# Editing a nanobody against a plasmid maintenance system killer protein

The surface covered by this nanobody (VHH) was mostly helical, mixing hydrophobic and charged side chains, and took in the target's N-terminus. The target was a plasmid maintenance system killer protein from Actinomycetes. All structures and binding effects here were inferred by computation, and none was observed experimentally.

Target sequence: MIQSFGARETEELFVRGYARRWHPQLCVAATRKLSILDAASSMQDLAAIQSLRLEKLAGKREGTWSIRVNKQWRIVFQWGIDGPEGVELSDYHA

Starting nanobody: QVQLVESGGGLVQAEGSLRLSCLVSGDVDDLGVSGWYRQAPGKQREFVARITANGFTSYADSVRGRFTISKDNSKKTLYLQMGSLQPEDTAVYYCRLYYYGDYWGQGTQVTVSS

Predicted structure:
Amino acid sequence: MIQSFGARETEELFVRGYARRWHPQLCVAATRKLSILDAASSMQDLAAIQSLRLEKLAGKREGTWSIRVNKQWRIVFQWGIDGPEGVELSDYHA
Amino acid sequence: QVQLVESGGGLVQAEGSLRLSCLVSGDVDDLGVSGWYRQAPGKQREFVARITANGFTSYADSVRGRFTISKDNSKKTLYLQMGSLQPEDTAVYYCRLYYYGDYWGQGTQVTVSS
Repeated sequence: MIQSFGARETEELFVRGYARRWHPQLCVAATRKLSILDAASSMQDLAAIQSLRLEKLAGKREGTWSIRVNKQWRIVFQWGIDGPEGVELSDYHA
Repeated sequence: QVQLVESGGGLVQAEGSLRLSCLVSGDVDDLGVSGWYRQAPGKQREFVARITANGFTSYADSVRGRFTISKDNSKKTLYLQMGSLQPEDTAVYYCRLYYYGDYWGQGTQVTVSS
């Protein structure tokens, strides 16, 4: 289960299924991926879903992972003891 | 403050059906992200079903096709329709709401006899 969010707008998106910051089509797609992340019990659960393209981020974001939403957007997070932490919808070029 | 109360659990024979309800009270204007979890004796609590704010549903593989999650925002109530019940479904069932924090119900016992 998701333990915390890295941004208030990402938490609003998760709770409400929309946020004014993002286009409605992105909100729908990202909400589906957030639901999958919340349902995961382990990193192995995420890795088994090839379409998520689970990857470890390098450099400054050591310990940070991502799953793909589309060509431009990803969800980034750390895997804590009890599940995903610091969950945030992020632009690939941000 | 937010409170969740489960009801509808009980004893049922295999292949039977039950409908669980979860009444949400407190300062909540919609049901947010909500779901059902279960815990059998000696096991870890496991995911059963989830429904998002915009109505997207997901299920554990073990219950897919037999259980249906739904919600009624006007009644502040989350439901789990359980069909084709098996002894392996025996557990305490908990409702969960994420609404700017996690909220859990007290649980309702479901017992499926062979």

Residues are numbered sequentially along each chain, without an antibody numbering scheme. Every edit was made to the nanobody, on the running best at that step.

## 1. Val28→Ile and Asp30→Ser

With Val28→Ile and Asp30→Ser, the binder was expected to bind more tightly, and both were carried forward. In CDR1, position 28 made no lasting target contact before or after. Asp30 had grazed the target's Val15 and Arg16, while serine grazed only Val15. These contacts did not explain the gain, and neither edit could be credited alone.

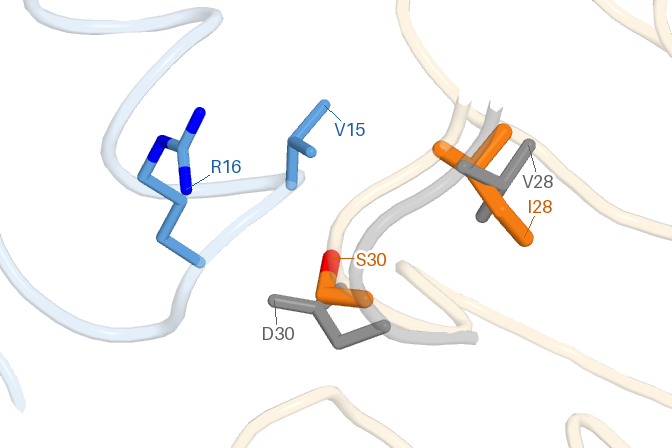
Asp30→Ser and Val28→Ile near target Val15 and Arg16, with old side chains gray, new ones orange and target residues blue. Here and below, any dashes link polar atoms that lie close in one sampled model; a bond that most other predictions lack is treated as absent in the text.

## 2. Tyr99→Ser

The Tyr99→Ser variant was predicted to bind far worse and was dropped. Tyr99, in CDR3, had rested against the target's Val15, and with serine no reliable pose emerged. Such a small polar side chain probably could not cover that hydrophobic surface.

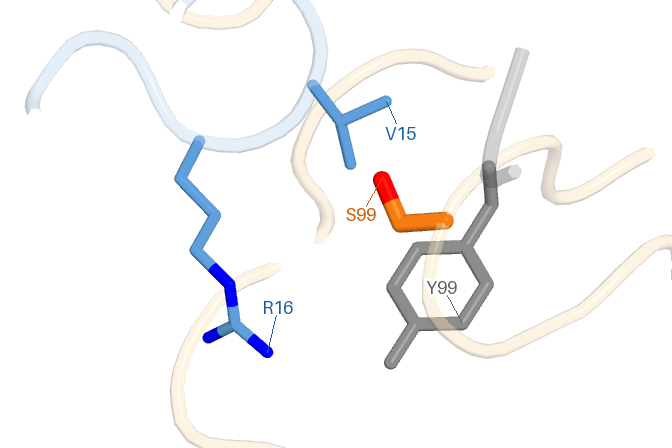
Tyr99→Ser beside target Val15 and Arg16.

## 3. Gly32→Leu and Thr52→Val

Together, Gly32→Leu and Thr52→Val were predicted to weaken binding greatly. Gly32 in CDR1 had brushed the target's Val15, and Thr52 in CDR2 had packed against the target's Thr31. The variant could not be placed confidently. Crowding at 32 or loss of the hydroxyl at 52 could have been responsible.

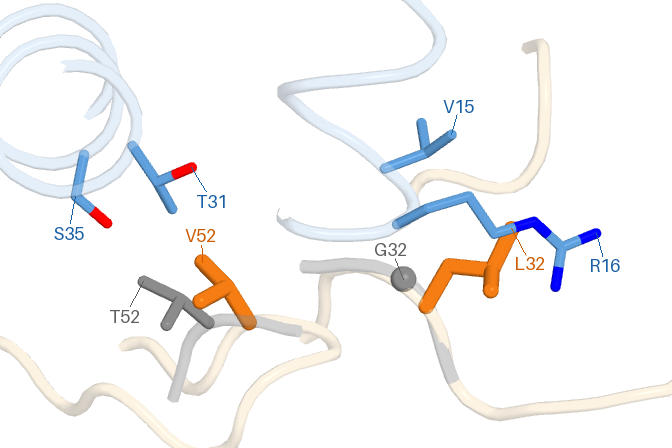
Gly32→Leu and Thr52→Val with target Val15, Arg16, Thr31 and Ser35.

## 4. Val33→Pro

The computed consequence of Val33→Pro was a gain in binding, and proline was kept. In CDR1, valine had touched the target's Phe14, whereas proline reached both Phe14 and Val15. Its compact ring may have let the loop sit more snugly against this patch.

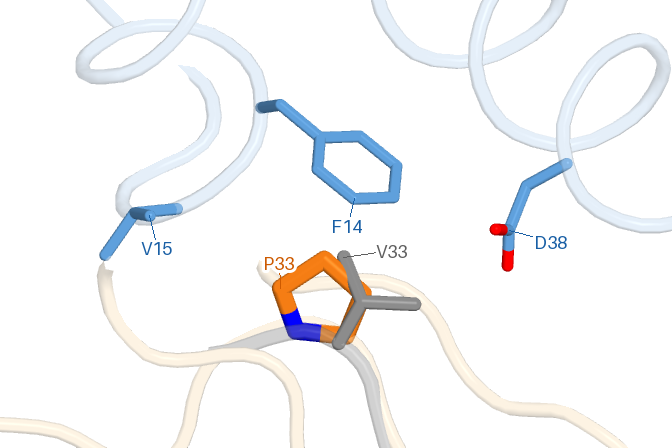
Val33→Pro with target Phe14, Val15 and Asp38.

## 5. Asn54→Ser

In the Asn54→Ser variant, modelled binding was weaker than in the running best. Asn54 in CDR2 had packed against the target's Gly17 and Thr31, hydrogen-bonding to the Gly17 backbone and to Thr31. Serine held no persistent contact, probably being too short to bridge the two.

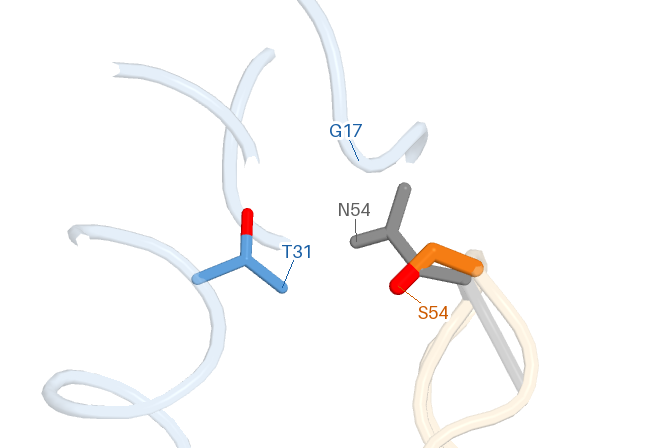
Asn54→Ser near target Gly17 and Thr31.

## 6. Tyr99→Arg

For predicted binding, Tyr99→Arg was highly detrimental. Tyrosine's contact with the target's Val15 gave way to an uncertain pose. Size alone was apparently not enough, since a flexible, charged chain served no better than serine.

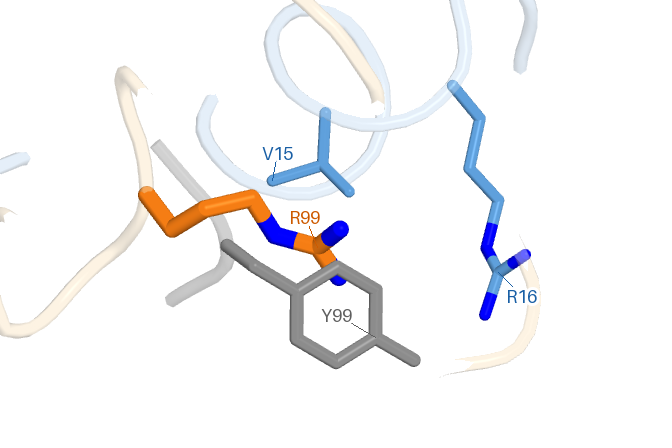
Tyr99→Arg near target Val15 and Arg16, with the variant laid onto the earlier design's pose.

## 7. Tyr98→Asn

With Tyr98→Asn, the binder was expected to bind much less tightly. Tyr98 in CDR3 had packed against the target's Phe5, Glu11, Phe14 and Val15 and hydrogen-bonded to Glu11. Asparagine retained only Phe14. Tyrosine likely suited this site by offering a ring to the hydrophobic residues and a hydroxyl to the acid.

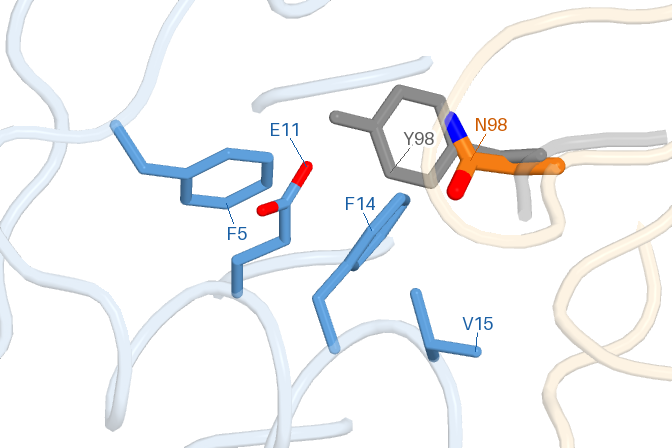
Tyr98→Asn among target Phe5, Glu11, Phe14 and Val15.

## 8. Tyr100→Ser

The Tyr100→Ser variant was set aside, with far poorer predicted binding. Tyr100 in CDR3 had lain against the target's Glu11 and Val15, which serine only skimmed. The broad ring seemed necessary to span them.

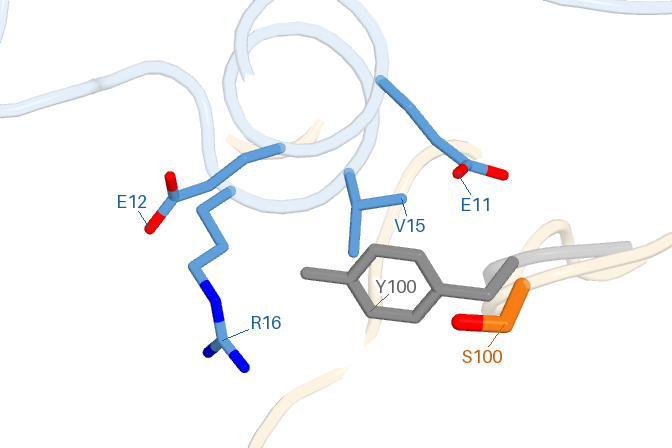
Tyr100→Ser with target Glu11, Glu12, Val15 and Arg16.

## 9. Ala53→Asp and Arg96→Trp

Ala53→Asp with Arg96→Trp was predicted to weaken binding severely. In CDR2, Asp53 touched the target's Arg16 as alanine had, without forming a salt bridge. In CDR3, Trp96 kept arginine's packing against the target's Met1 but lost its salt bridge to the target's Asp38. Binder Asn54 also let go of target Gly17, while binder Ser30 gained a hydrogen bond to the backbone of target Val15. This step alone could not apportion the loss.

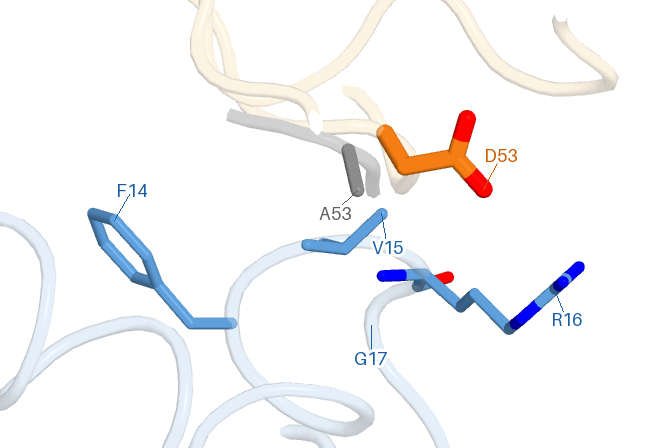
Ala53→Asp with target Phe14, Val15, Arg16 and Gly17.

## 10. Tyr100→Asn

Tyr100→Asn brought a large loss in computed binding. Where tyrosine had covered the target's Glu11 and Val15, asparagine merely brushed Glu11. The binder's framework Tyr37 picked up target Met1, apparently without compensating. As with serine, a small polar group seemed a poor substitute for the ring.

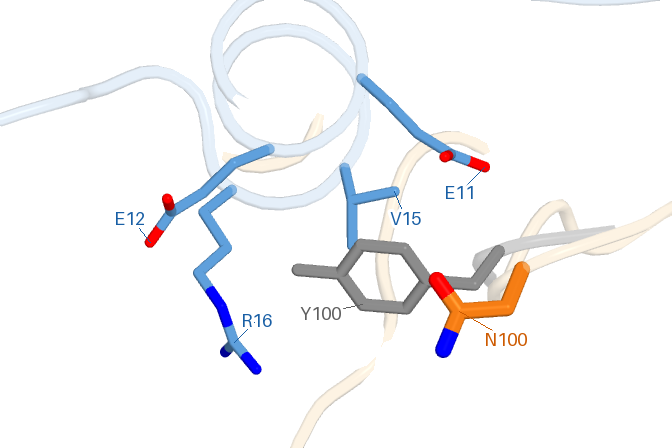
Tyr100→Asn with target Glu11, Glu12, Val15 and Arg16.

## 11. Tyr98→Arg and Tyr100→Leu

In the variant carrying Tyr98→Arg and Tyr100→Leu, predicted binding was far weaker than in the running best. Both rings that had covered the target's Glu11 and Val15 were gone, and no dependable pose was found. The result fitted a need for aromatic packing, though the two effects could not be separated.

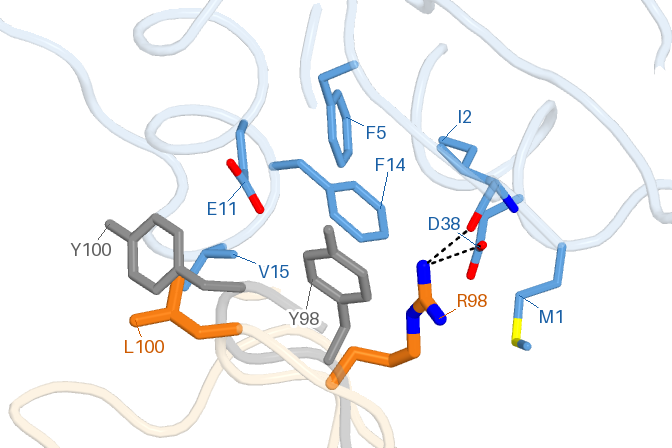
Tyr98→Arg and Tyr100→Leu with target Met1, Ile2, Phe5, Glu11, Phe14, Val15 and Asp38.

## 12. Arg96→Trp

For predicted binding, Arg96→Trp alone was roughly neutral, and arginine stayed. Tryptophan again preserved the contact with target Met1 and gave up the salt bridge to target Asp38. Binder Arg50 gained packing on Asp38, while binder Tyr98 lost its packing on target Glu11. The salt bridge thus looked dispensable, implicating Ala53→Asp in step 9, perhaps through disturbance of the neighbouring Asn54.

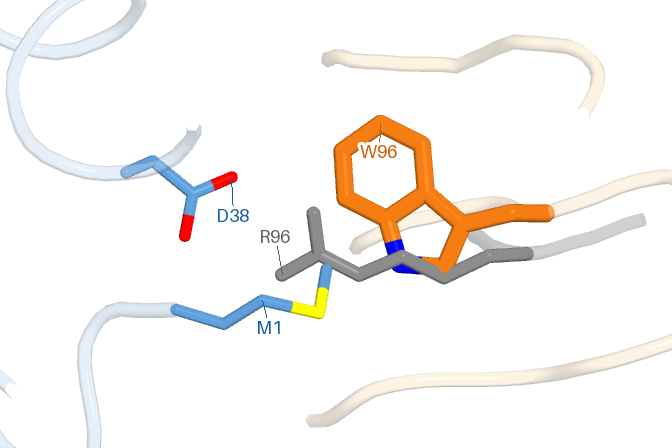
Arg96→Trp beside target Met1 and Asp38.

## 13. Arg50→Ile

With Arg50→Ile, the binder was expected to bind more tightly, and this became the running best. Arg50 in CDR2 had formed a salt bridge with target Asp38 in the starting design, but by now only packed against target Ala39. Isoleucine settled against target Ser35, while the binder's framework residues Phe47 and Tyr37 gained contacts with target Ala39 and Met1, respectively. The shorter, uncharged side chain may have let the framework approach more closely.

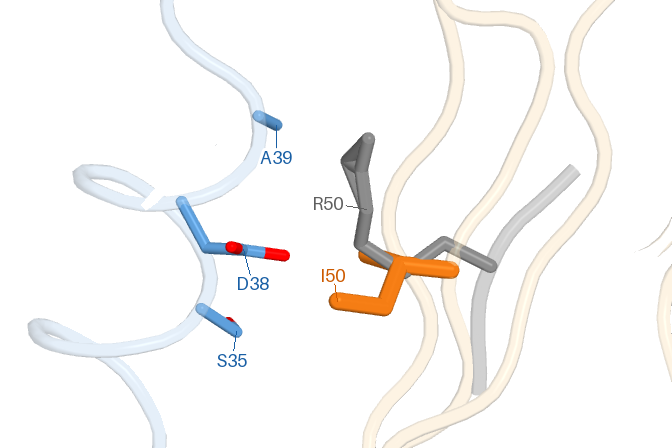
Arg50→Ile with target Ser35, Asp38 and Ala39.

## 14. Gly32→Glu

The Gly32→Glu variant was predicted to bind far worse and was discarded. Glycine had lightly touched the target's Val15, and glutamate left the pose unresolved. Together with step 3, this suggested little room for a side chain, or a backbone shape that needs glycine.

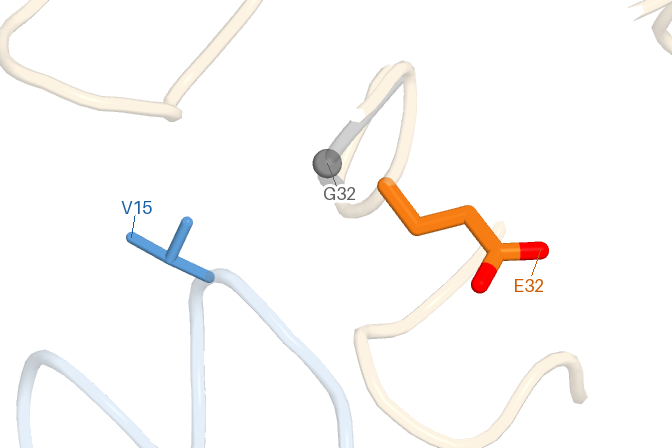
Gly32→Glu near target Val15, with the variant laid onto the earlier design's pose.

## 15. Tyr98→Asp and Tyr99→Leu

Tyr98→Asp with Tyr99→Leu was predicted to weaken binding sharply. The tyrosines had together covered the target's Phe5, Glu11, Phe14 and Val15, and without them no convincing pose remained. Aspartate would bring negative charge near Glu11 and leucine lacks a ring, but neither effect was isolated.

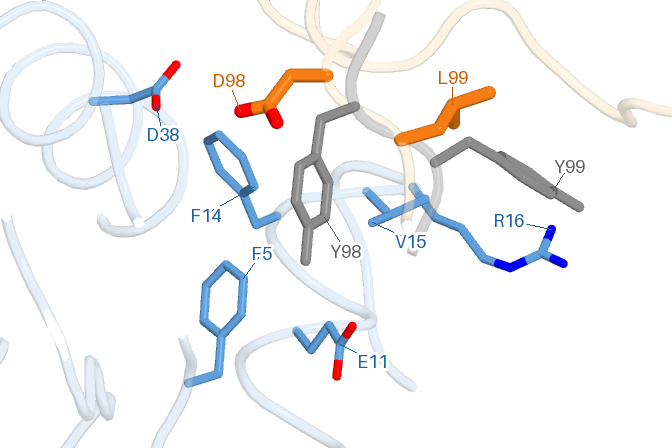
Tyr98→Asp and Tyr99→Leu with target Phe5, Glu11, Phe14, Val15, Arg16 and Asp38.

## 16. Tyr99→Phe

The computed effect of Tyr99→Phe was a loss, though milder than with serine or arginine. Phenylalanine still packed against target Val15, and binder Phe56 gained a contact with target Val28. The ring seemed to supply much of tyrosine's value, but the contacts did not explain why the hydroxyl mattered.

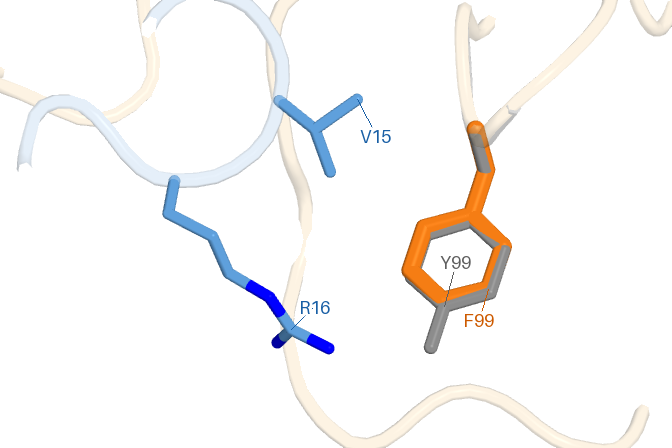
Tyr99→Phe beside target Val15 and Arg16.

## 17. Pro33→Thr

In the Pro33→Thr variant, predicted binding was about as strong as in the running best, so proline stayed. Threonine kept the packing against target Phe14, lost target Val15 and added a hydrogen bond to the Phe14 backbone. The polar contact plausibly offset the lost packing.

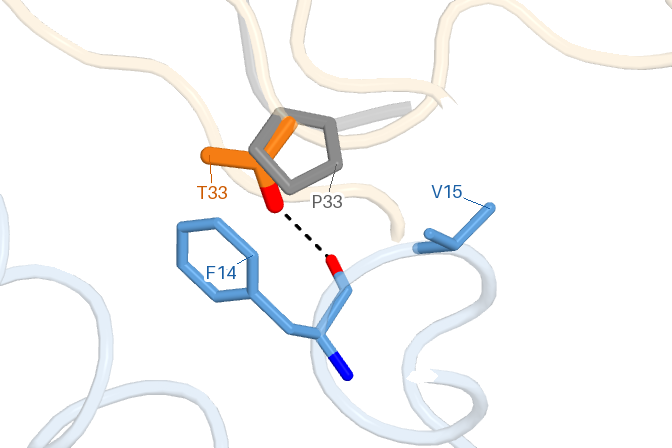
Pro33→Thr with target Phe14 and Val15.

## The final design

The overall best came from step 13 and carried Val28→Ile, Asp30→Ser, Val33→Pro and Arg50→Ile. It was predicted to bind far better than the start, with a confidently modelled interface.

Final nanobody: QVQLVESGGGLVQAEGSLRLSCLVSGDIDSLGPSGWYRQAPGKQREFVAIITANGFTSYADSVRGRFTISKDNSKKTLYLQMGSLQPEDTAVYYCRLYYYGDYWGQGTQVTVSS

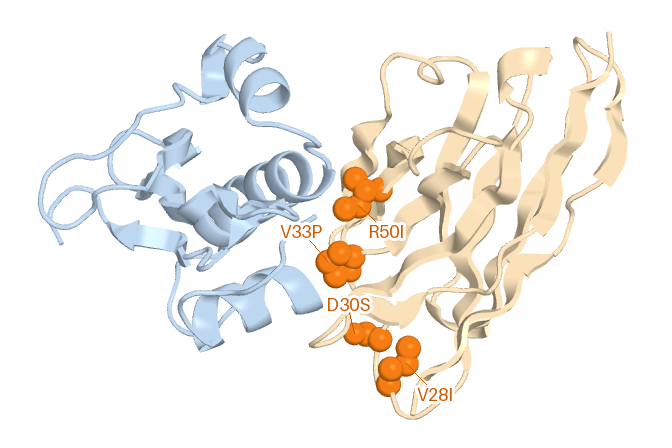
The final complex, with the target pale blue, the binder pale orange and side chains that differ from the start as orange spheres.

## What this target wants from a binder

The predictions favored three CDR3 tyrosines around the target's Val15. Binder Tyr98 also engaged target Phe5, Glu11 and Phe14, while binder Tyr100 covered target Glu11 and, in the final model, hydrogen-bonded to target Glu12 and Arg16. Every variant that replaced any of the three fared worse, even with phenylalanine at 99.

Elsewhere on the binder, they favored glycine at 32, proline or threonine at 33 against target Phe14, and asparagine at 54 to reach the backbone of target Gly17. Isoleucine was preferred to arginine at 50, facing target Ser35, and either arginine or tryptophan served at 96 against target Met1. Binder Asp29 kept its salt bridge to target Arg16, but was never varied.

The changes to avoid, by these predictions, were small or charged replacements for the tyrosines, bulk or charge at 32, shortening Asn54 and, probably, aspartate at 53.